The binder covers a patch of an alphaproteobacterial PAS domain-containing protein where helices, strands and loops meet. Leucines, valines and prolines make much of this surface nonpolar, with lysines and a serine adding polar character.

Target sequence: MKEGYGDGNYSLYPAKDAPVFGEDFAAILKHFEACRGIRAFNQKIDVSPVALKAYLPWVSLIEPLWGGDGRLADGRVTLHGSAVAGAYSEITHKRVREAHKPDVADRVIASMQHAIDIRSAVIGVSDERHVMPHVRLHILYMPLSEDGETVNRFFSYVRLDPLD

Starting minibinder, 83 residues: SKLQEFLIEVVADIVLPEAIAFYKANGLKGLKEFVDKVVKNYLPNLLYLMDEKLTEEEIEEVEKKAAKKVEEMFEEWKRKYGN

Computed backbone of the complex, before any changes:
């Protein structure tokens, strides 16, 4: 799925269809797949501090906040890595729409909604003009469900690559 | 306790790369404050992920010990690779 957000383009892929983005995404996805087994969704317990410690600085956990139409209206950040906080600002316990400009918040919410719709992880890639003027954003959203039916949490991991 | 020792180890392992990156960008000025801040960020994150709780006194002790461990690990890194 390709959409414009703010002054740049944003491409959103099911993680299984994403172009190769690097060893970090591959390692994270492999970890979640191994933990999930035959379950429909991963769960919070699969977010292992030991297994994922190399990535935790760039990880967030987000709880969905549902709208009246049953679609995602917002999210509440329940865990926020220090590297993400340094790059964007400290937003633990804030709503996505409080913490970000409207077009960035719309992108985040749309990406998470897509993960809900396909019931699996998605990877988003921002064009070089999007969040920071000299970086490309790659971001993973993994839907989590404790009951196996309703997504009740997202794992997100962001990598910022310098543009050359 | 075993939980506290585990938390100290994992927090330090997570924080050390950030401390090194901070040092490469800024030198030593502000590094101690940065480490203290990042340690205080990660301990609640780990407790949340593990569904564990500590008392305020235990949190302060783990934070202090984790920051000290980061400092020790950083000095070892600097000695081995800092030039």
């Amino acid at each position: 799925m390709k959409e414009g957000y703010g002054d740049g383009n944003y491409s959103l892929y099911p993680a299984k269809d994403a172009p190769v983005f690097g060893e970090d995404f591959a390692a994270i996805l492999k970890h979640f797949e191994a933990c999930r087994g035959i379950r429909a969704f991963n769960q919070k317990i699969d977010v292992s501090p030991v297994a994922l410690k190399a990535y935790l600085p760039w990880v967030s956990l987000i709880e969905p906040l549902w709208g009246g139409d049953g679609r995602l209206a917002d999210g509440r950040v329940t865990l926020h890595g220090s590297a993400v906080a340094g790059a964007y600002s400290e937003i633990t316990h804030k709503r996505v729409r409080e913490a970000h400009k409207p077009d960035v918040a719309d992108r985040v919410i749309a990406s998470m909604q897509h993960a809900i719709d396909i019931r699996s992880a998605v990877i988003g890639v921002s064009d070089e003009r999007h969040v920071m003027p000299h970086v490309r954003l790659h971001i993973l959203y993994m839907p989590l469900s404790e009951d196996g039916e309703t997504v009740n949490r997202f794992f997100s991991y962001v990598r910022l690559d310098p543009l050359d | 306790s075993k939980l506290q020792e585990f938390l100290i180890e994992v927090v330090a392992d997570i924080v050390l790369p950030e401390a090194i990156a901070f040092y490469k960008a800024n030198g030593l000025k502000g590094l101690k404050e940065f480490v203290d801040k990042v340690v205080k960020n990660y301990l609640p994150n780990l407790l949340y992920l593990m569904d564990e709780k500590l008392t305020e006194e235990e949190i302060e002790e783990v934070e202090k010990k984790a920051a000290k461990k980061v400092e020790e690990m950083f000095e070892e890194w600097k000695r081995k690779y800092g030039n």

Every complex described here was modelled, and every binding outcome was predicted rather than measured. Each design made one replacement in the template, meaning the best binder so far, and was compared with it.

## Design 1: L49R

Leu49, on the binder's second helix, lay against the target's Val47, Pro49 and Leu79. With arginine there, the design ranked far worse. No reliable bound arrangement emerged, probably because a charged group is poorly accommodated among nonpolar side chains.

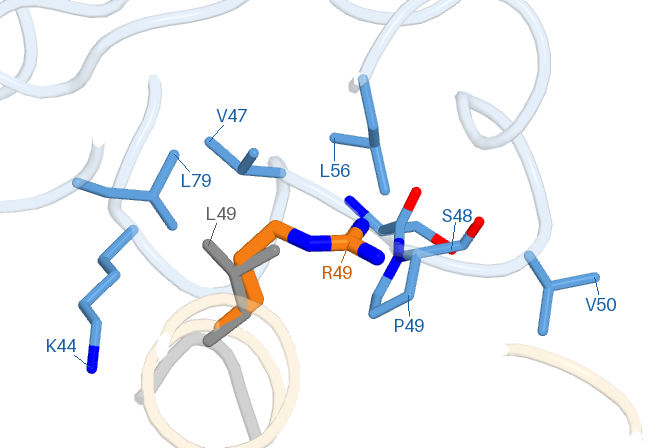
L49R overlaid on the template's pose, with the old side chain gray, the new one orange and target residues, including Val47, Pro49 and Leu79, blue. Throughout, dashed lines are the polar contacts of just the one model drawn; only those that persist from model to model count as bonds in the text.

## Design 2: Y48L

The neighboring binder residue, Tyr48, touched target Lys44, Leu61, Thr78 and Leu79, hydrogen bonding to Thr78, Arg153 and, through its backbone, Lys44. Leucine was predicted to impair binding severely. The binder could not be placed with confidence, suggesting that hydrophobicity alone cannot stand in for tyrosine's broad ring and hydroxyl.

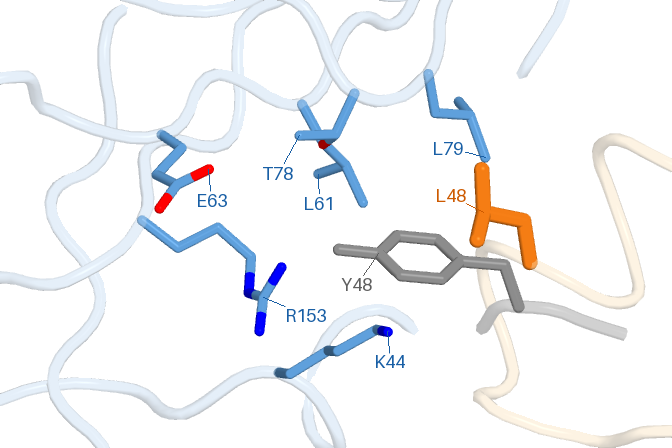
Y48L beside target Lys44, Leu61, Thr78, Leu79 and Arg153.

## Design 3: V10L

On the binder's first helix, Val10 only grazed target Pro49. The leucine version was predicted to bind much more tightly and became the template. Leu10 reached target Pro49, Val50 and Lys53, and binder Met50 also met Pro49. The longer side chain likely filled space that valine had left open.

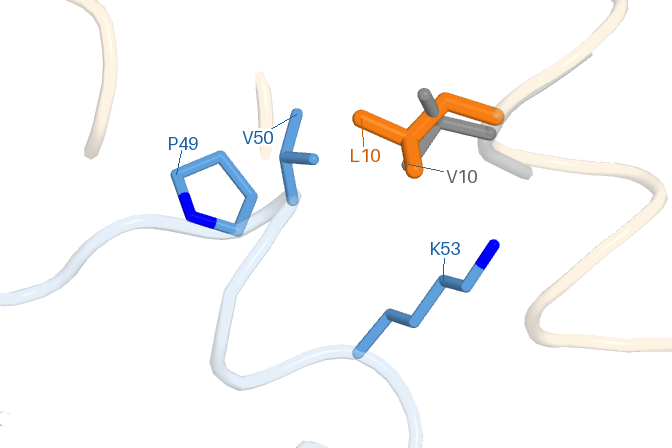
V10L with target Pro49, Val50 and Lys53.

## Design 4: N41M

Asn41, on the binder's second helix, rested against target Ser82. Methionine left the ranking essentially unchanged and was not kept. It touched the same serine, apparently offering this template nothing extra.

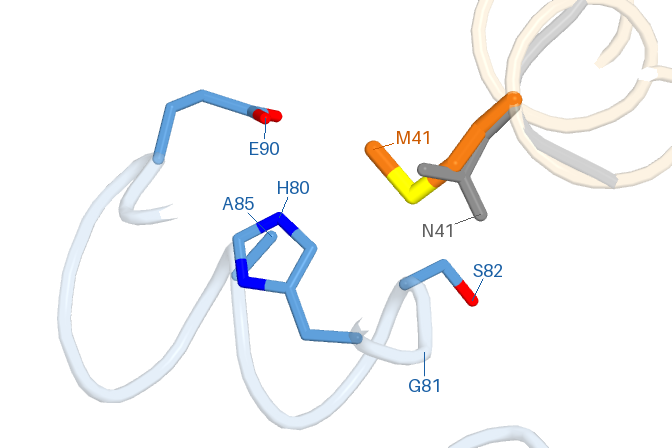
N41M near target His80, Gly81 and Ser82.

## Design 5: L46D

Further along that helix, binder Leu46 contacted target Pro49. Aspartate was computed to be highly unfavorable. The complex had no dependable pose, plausibly because a carboxylate gives up water beside proline without gaining a polar partner.

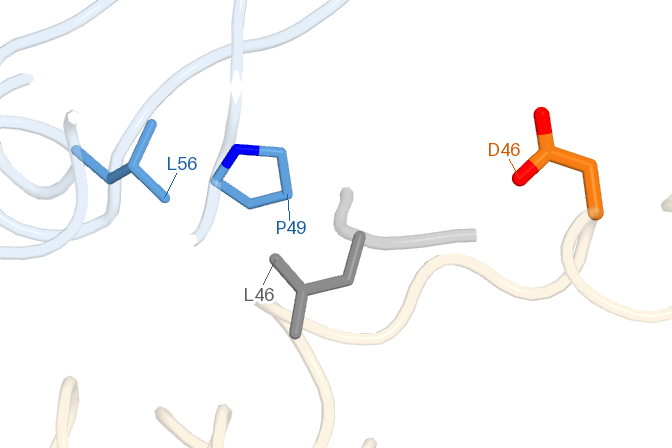
L46D overlaid on the template's pose, near target Pro49 and Leu56.

## Design 6: D13W

Asp13, on the binder's first helix, formed a salt bridge with target Lys53. The tryptophan design was predicted to bind more weakly. Its ring lay against target Lys53 and Ala54, but that packing seemingly did not repay the lost charge pairing.

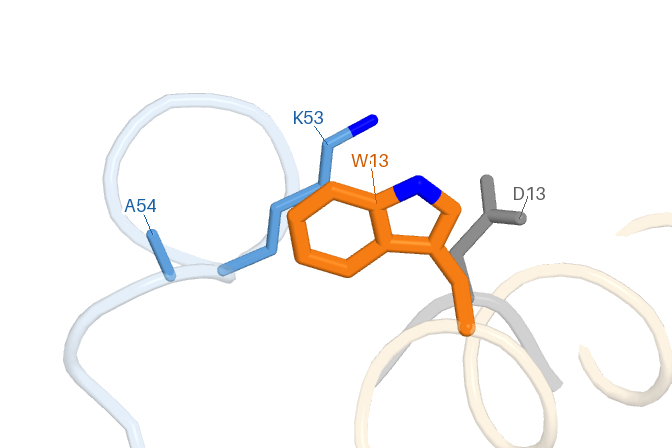
D13W beside target Lys53 and Ala54.

## Design 7: Y48E

In this template, binder Tyr48 leaned on target Lys44, Leu61 and Leu79, with its backbone hydrogen bonded to Lys44. Glutamate ranked worse. It preserved the backbone bond and added a salt bridge to Lys44, which may have partly offset the loss of the ring's packing.

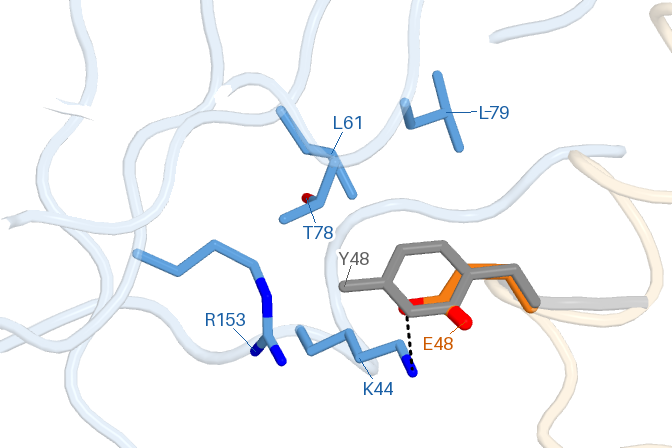
Y48E with target Lys44, Leu61 and Leu79.

## Design 8: F6Y

Phe6, early in the binder's first helix, sat against target Val50. With tyrosine, the modelled interface deteriorated. The new ring hardly reached Val50, binder Leu10 lost contact with target Pro49 and Lys53, and binder Tyr42 lost its hydrogen bond to the backbone of target Ser82. Accommodating the hydroxyl may have shifted the helix.

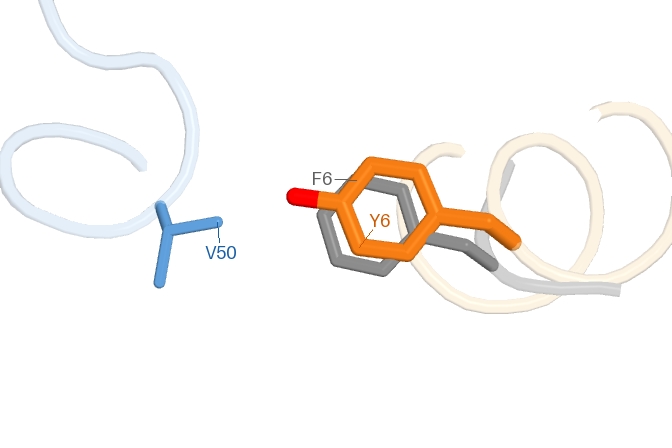
F6Y next to target Val50.

## Design 9: D51L

Asp51, in the loop after the binder's second helix, paired its charge with target Lys44. Leucine was predicted to weaken binding sharply. No trustworthy pose remained, and the likeliest explanation is that a neutral side chain cannot form the salt bridge.

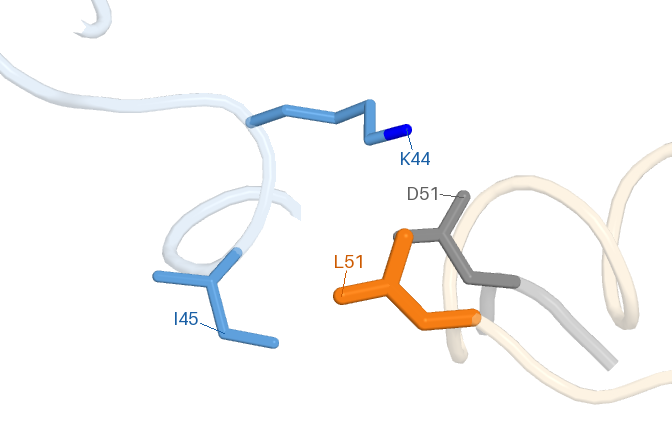
D51L near target Lys44 and Ile45.

## Design 10: I14Y

Ile14, on the binder's first helix, pressed against target Lys53. The tyrosine replacement ranked far worse. The binder's placement became uncertain, perhaps because the ring was too large for the space isoleucine had occupied.

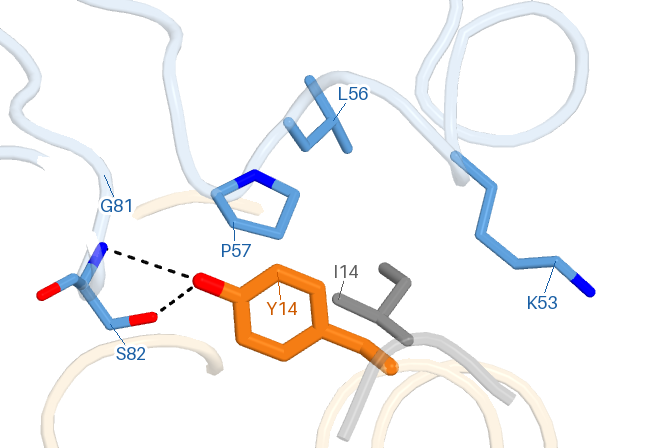
I14Y among target Lys53, Leu56 and Pro57.

## Design 11: L46F

Binder Leu46, in contact with target Pro49, was next replaced by phenylalanine. This was computed to be unfavorable. The ring reached target Pro49 and Leu56, and new contacts appeared elsewhere, including a hydrogen bond from binder Asn45 to the backbone of target Thr78. However, target Lys53 lost both its packing with binder Leu10 and its salt bridge with binder Asp13. The added bulk seems to have displaced more useful interactions.

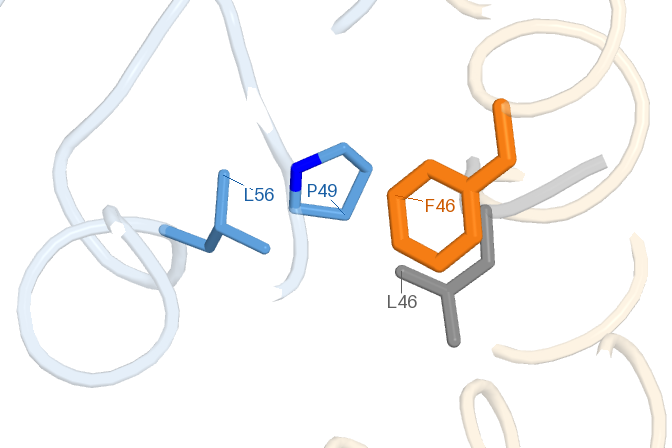
L46F with target Pro49 and Leu56.

## Design 12: Y42I

Tyr42, on the binder's second helix, touched target Leu56, Pro57 and Ser82 and hydrogen bonded to that serine. Isoleucine was predicted to improve binding, and this design became the template. Ile42 only brushed Ser82, while binder Leu49 gained contact with target Leu56. The smaller residue may have let the helix settle differently, though the contacts alone do not explain the gain.

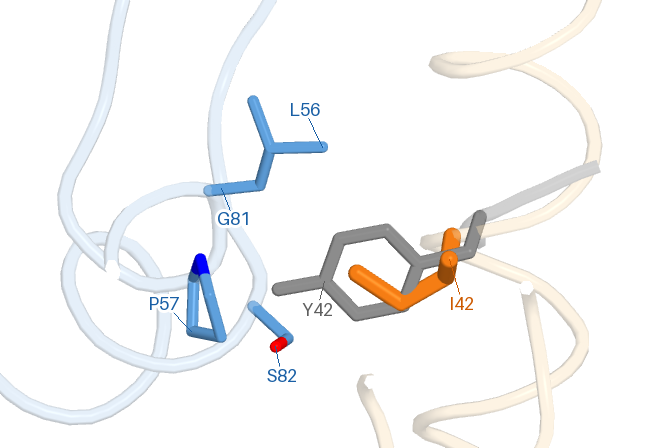
Y42I beside target Leu56, Pro57 and Ser82.

## Design 13: V38A

One helical turn earlier, binder Val38 also met target Ser82. Alanine ranked about the same, so valine stayed. Ala38 scarcely reached the serine, but binder Ile42 now packed against it, possibly making up the difference.

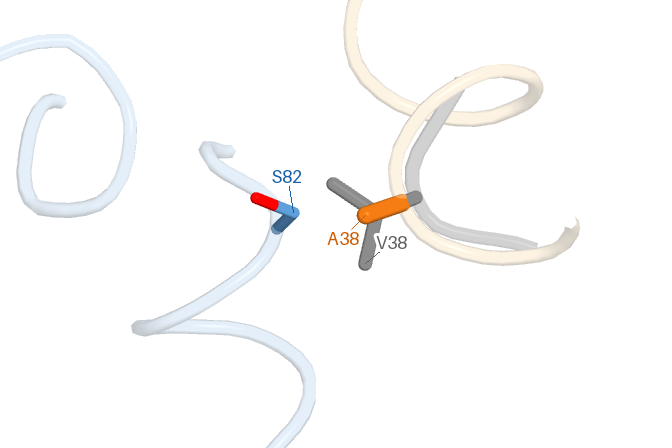
V38A next to target Ser82.

## Design 14: N45Q

Asn45, on the binder's second helix, touched target Leu79 and hydrogen bonded to the backbone of target His80. The glutamine design was predicted to bind more weakly. Both interactions survived, so the contacts give no clear reason, although a longer, more flexible side chain may cost more to hold in place.

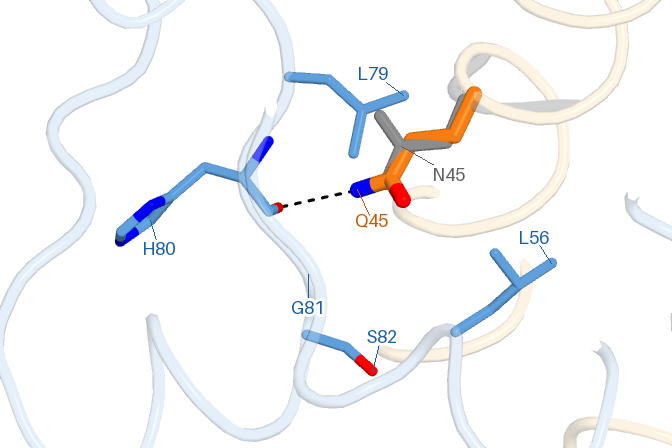
N45Q with target Leu79 and His80.

## Design 15: Y48G

Binder Tyr48 still lay across target Lys44, Leu61 and Leu79 when glycine replaced it. The modelled interface deteriorated greatly. At this position only the backbone hydrogen bond to Lys44 remained, and binder Leu49 lost contact with target Leu56. The missing ring probably mattered again, and glycine may also have loosened the helix.

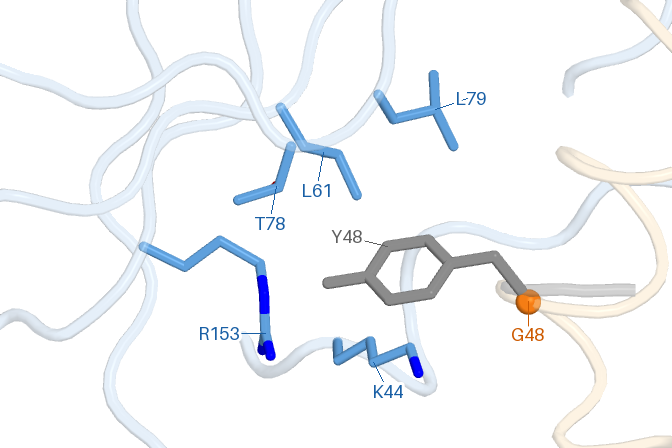
Y48G near target Lys44, Leu61 and Leu79.

## Design 16: E18N

Glu18, on the binder's first helix, rested on target Pro57 and hydrogen bonded to target Ser82. Asparagine was computed to be strongly unfavorable. It kept the proline contact but lost the hydrogen bond, presumably because the shorter side chain could not span the gap.

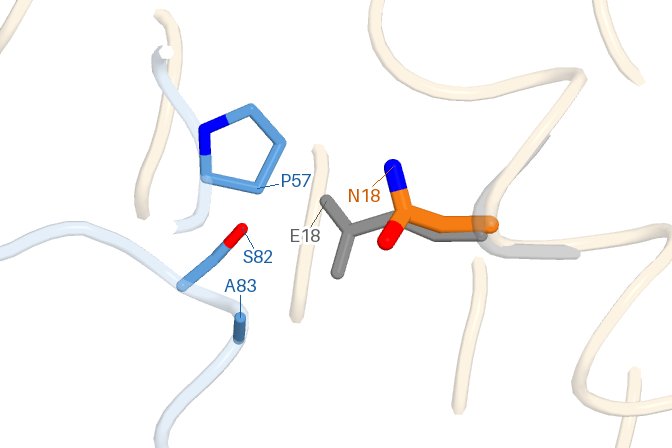
E18N beside target Pro57, Ser82 and Ala83.

## Design 17: N41M

In the template carrying Ile42, binder Asn41 touched target Ser82 and hydrogen bonded to the backbones of target His80 and Ser82. Methionine ranked better this time and was kept. It packed against Ser82 without those bonds, binder Ile42 gained contact with the same serine, and binder Leu46 lost contact with target Pro49. The contacts do not readily account for the gain. Since the same replacement was neutral beside binder Tyr42, its value appears to depend on its neighbor.

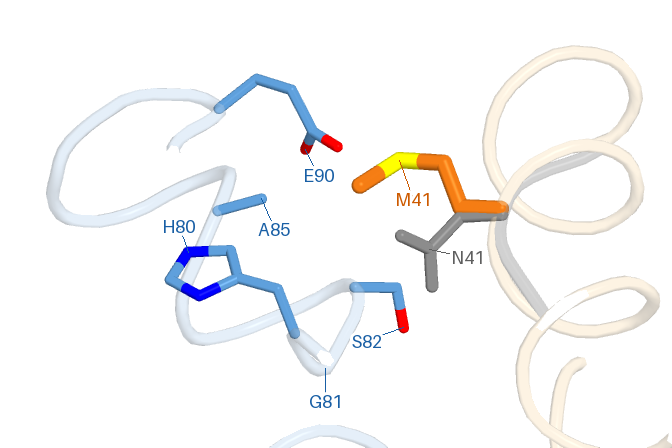
N41M with target His80, Ser82 and Ala85.

## The final binder and what the target favors

The best design combined V10L + N41M + Y42I. It ranked far better than the start, and its interface was predicted with confidence.

Final sequence: SKLQEFLIELVADIVLPEAIAFYKANGLKGLKEFVDKVVKMILPNLLYLMDEKLTEEEIEEVEKKAAKKVEEMFEEWKRKYGN

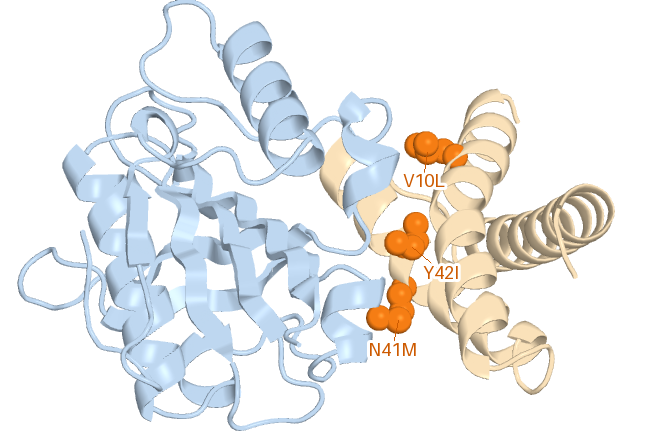
The final complex, with the target pale blue, the binder pale orange and the side chains changed by V10L + N41M + Y42I as orange spheres.

The predictions favored nonpolar side chains of the right size over the target's Val47, Pro49, Val50 and the stem of Lys53. On the binder, that meant leucines at 10, 46 and 49, phenylalanine at 6 and isoleucine at 14. Binder Tyr48, spanning target Lys44, Leu61 and Leu79, outranked every replacement tried. Near target Ser82, the models preferred isoleucine at binder position 42 and, alongside it, methionine at 41, while position 38 tolerated alanine.

Around this packing, the predictions favored binder Asp13 and Asp51 opposite target Lys53 and Lys44, binder Glu18 reaching target Ser82, and binder Asn45 at the backbone of target His80. They argued against putting charge at binder positions 46 or 49, adding bulk at 6, 14 or 46, trading the salt bridges for hydrophobic residues, shortening Glu18, lengthening Asn45 or removing the ring of Tyr48.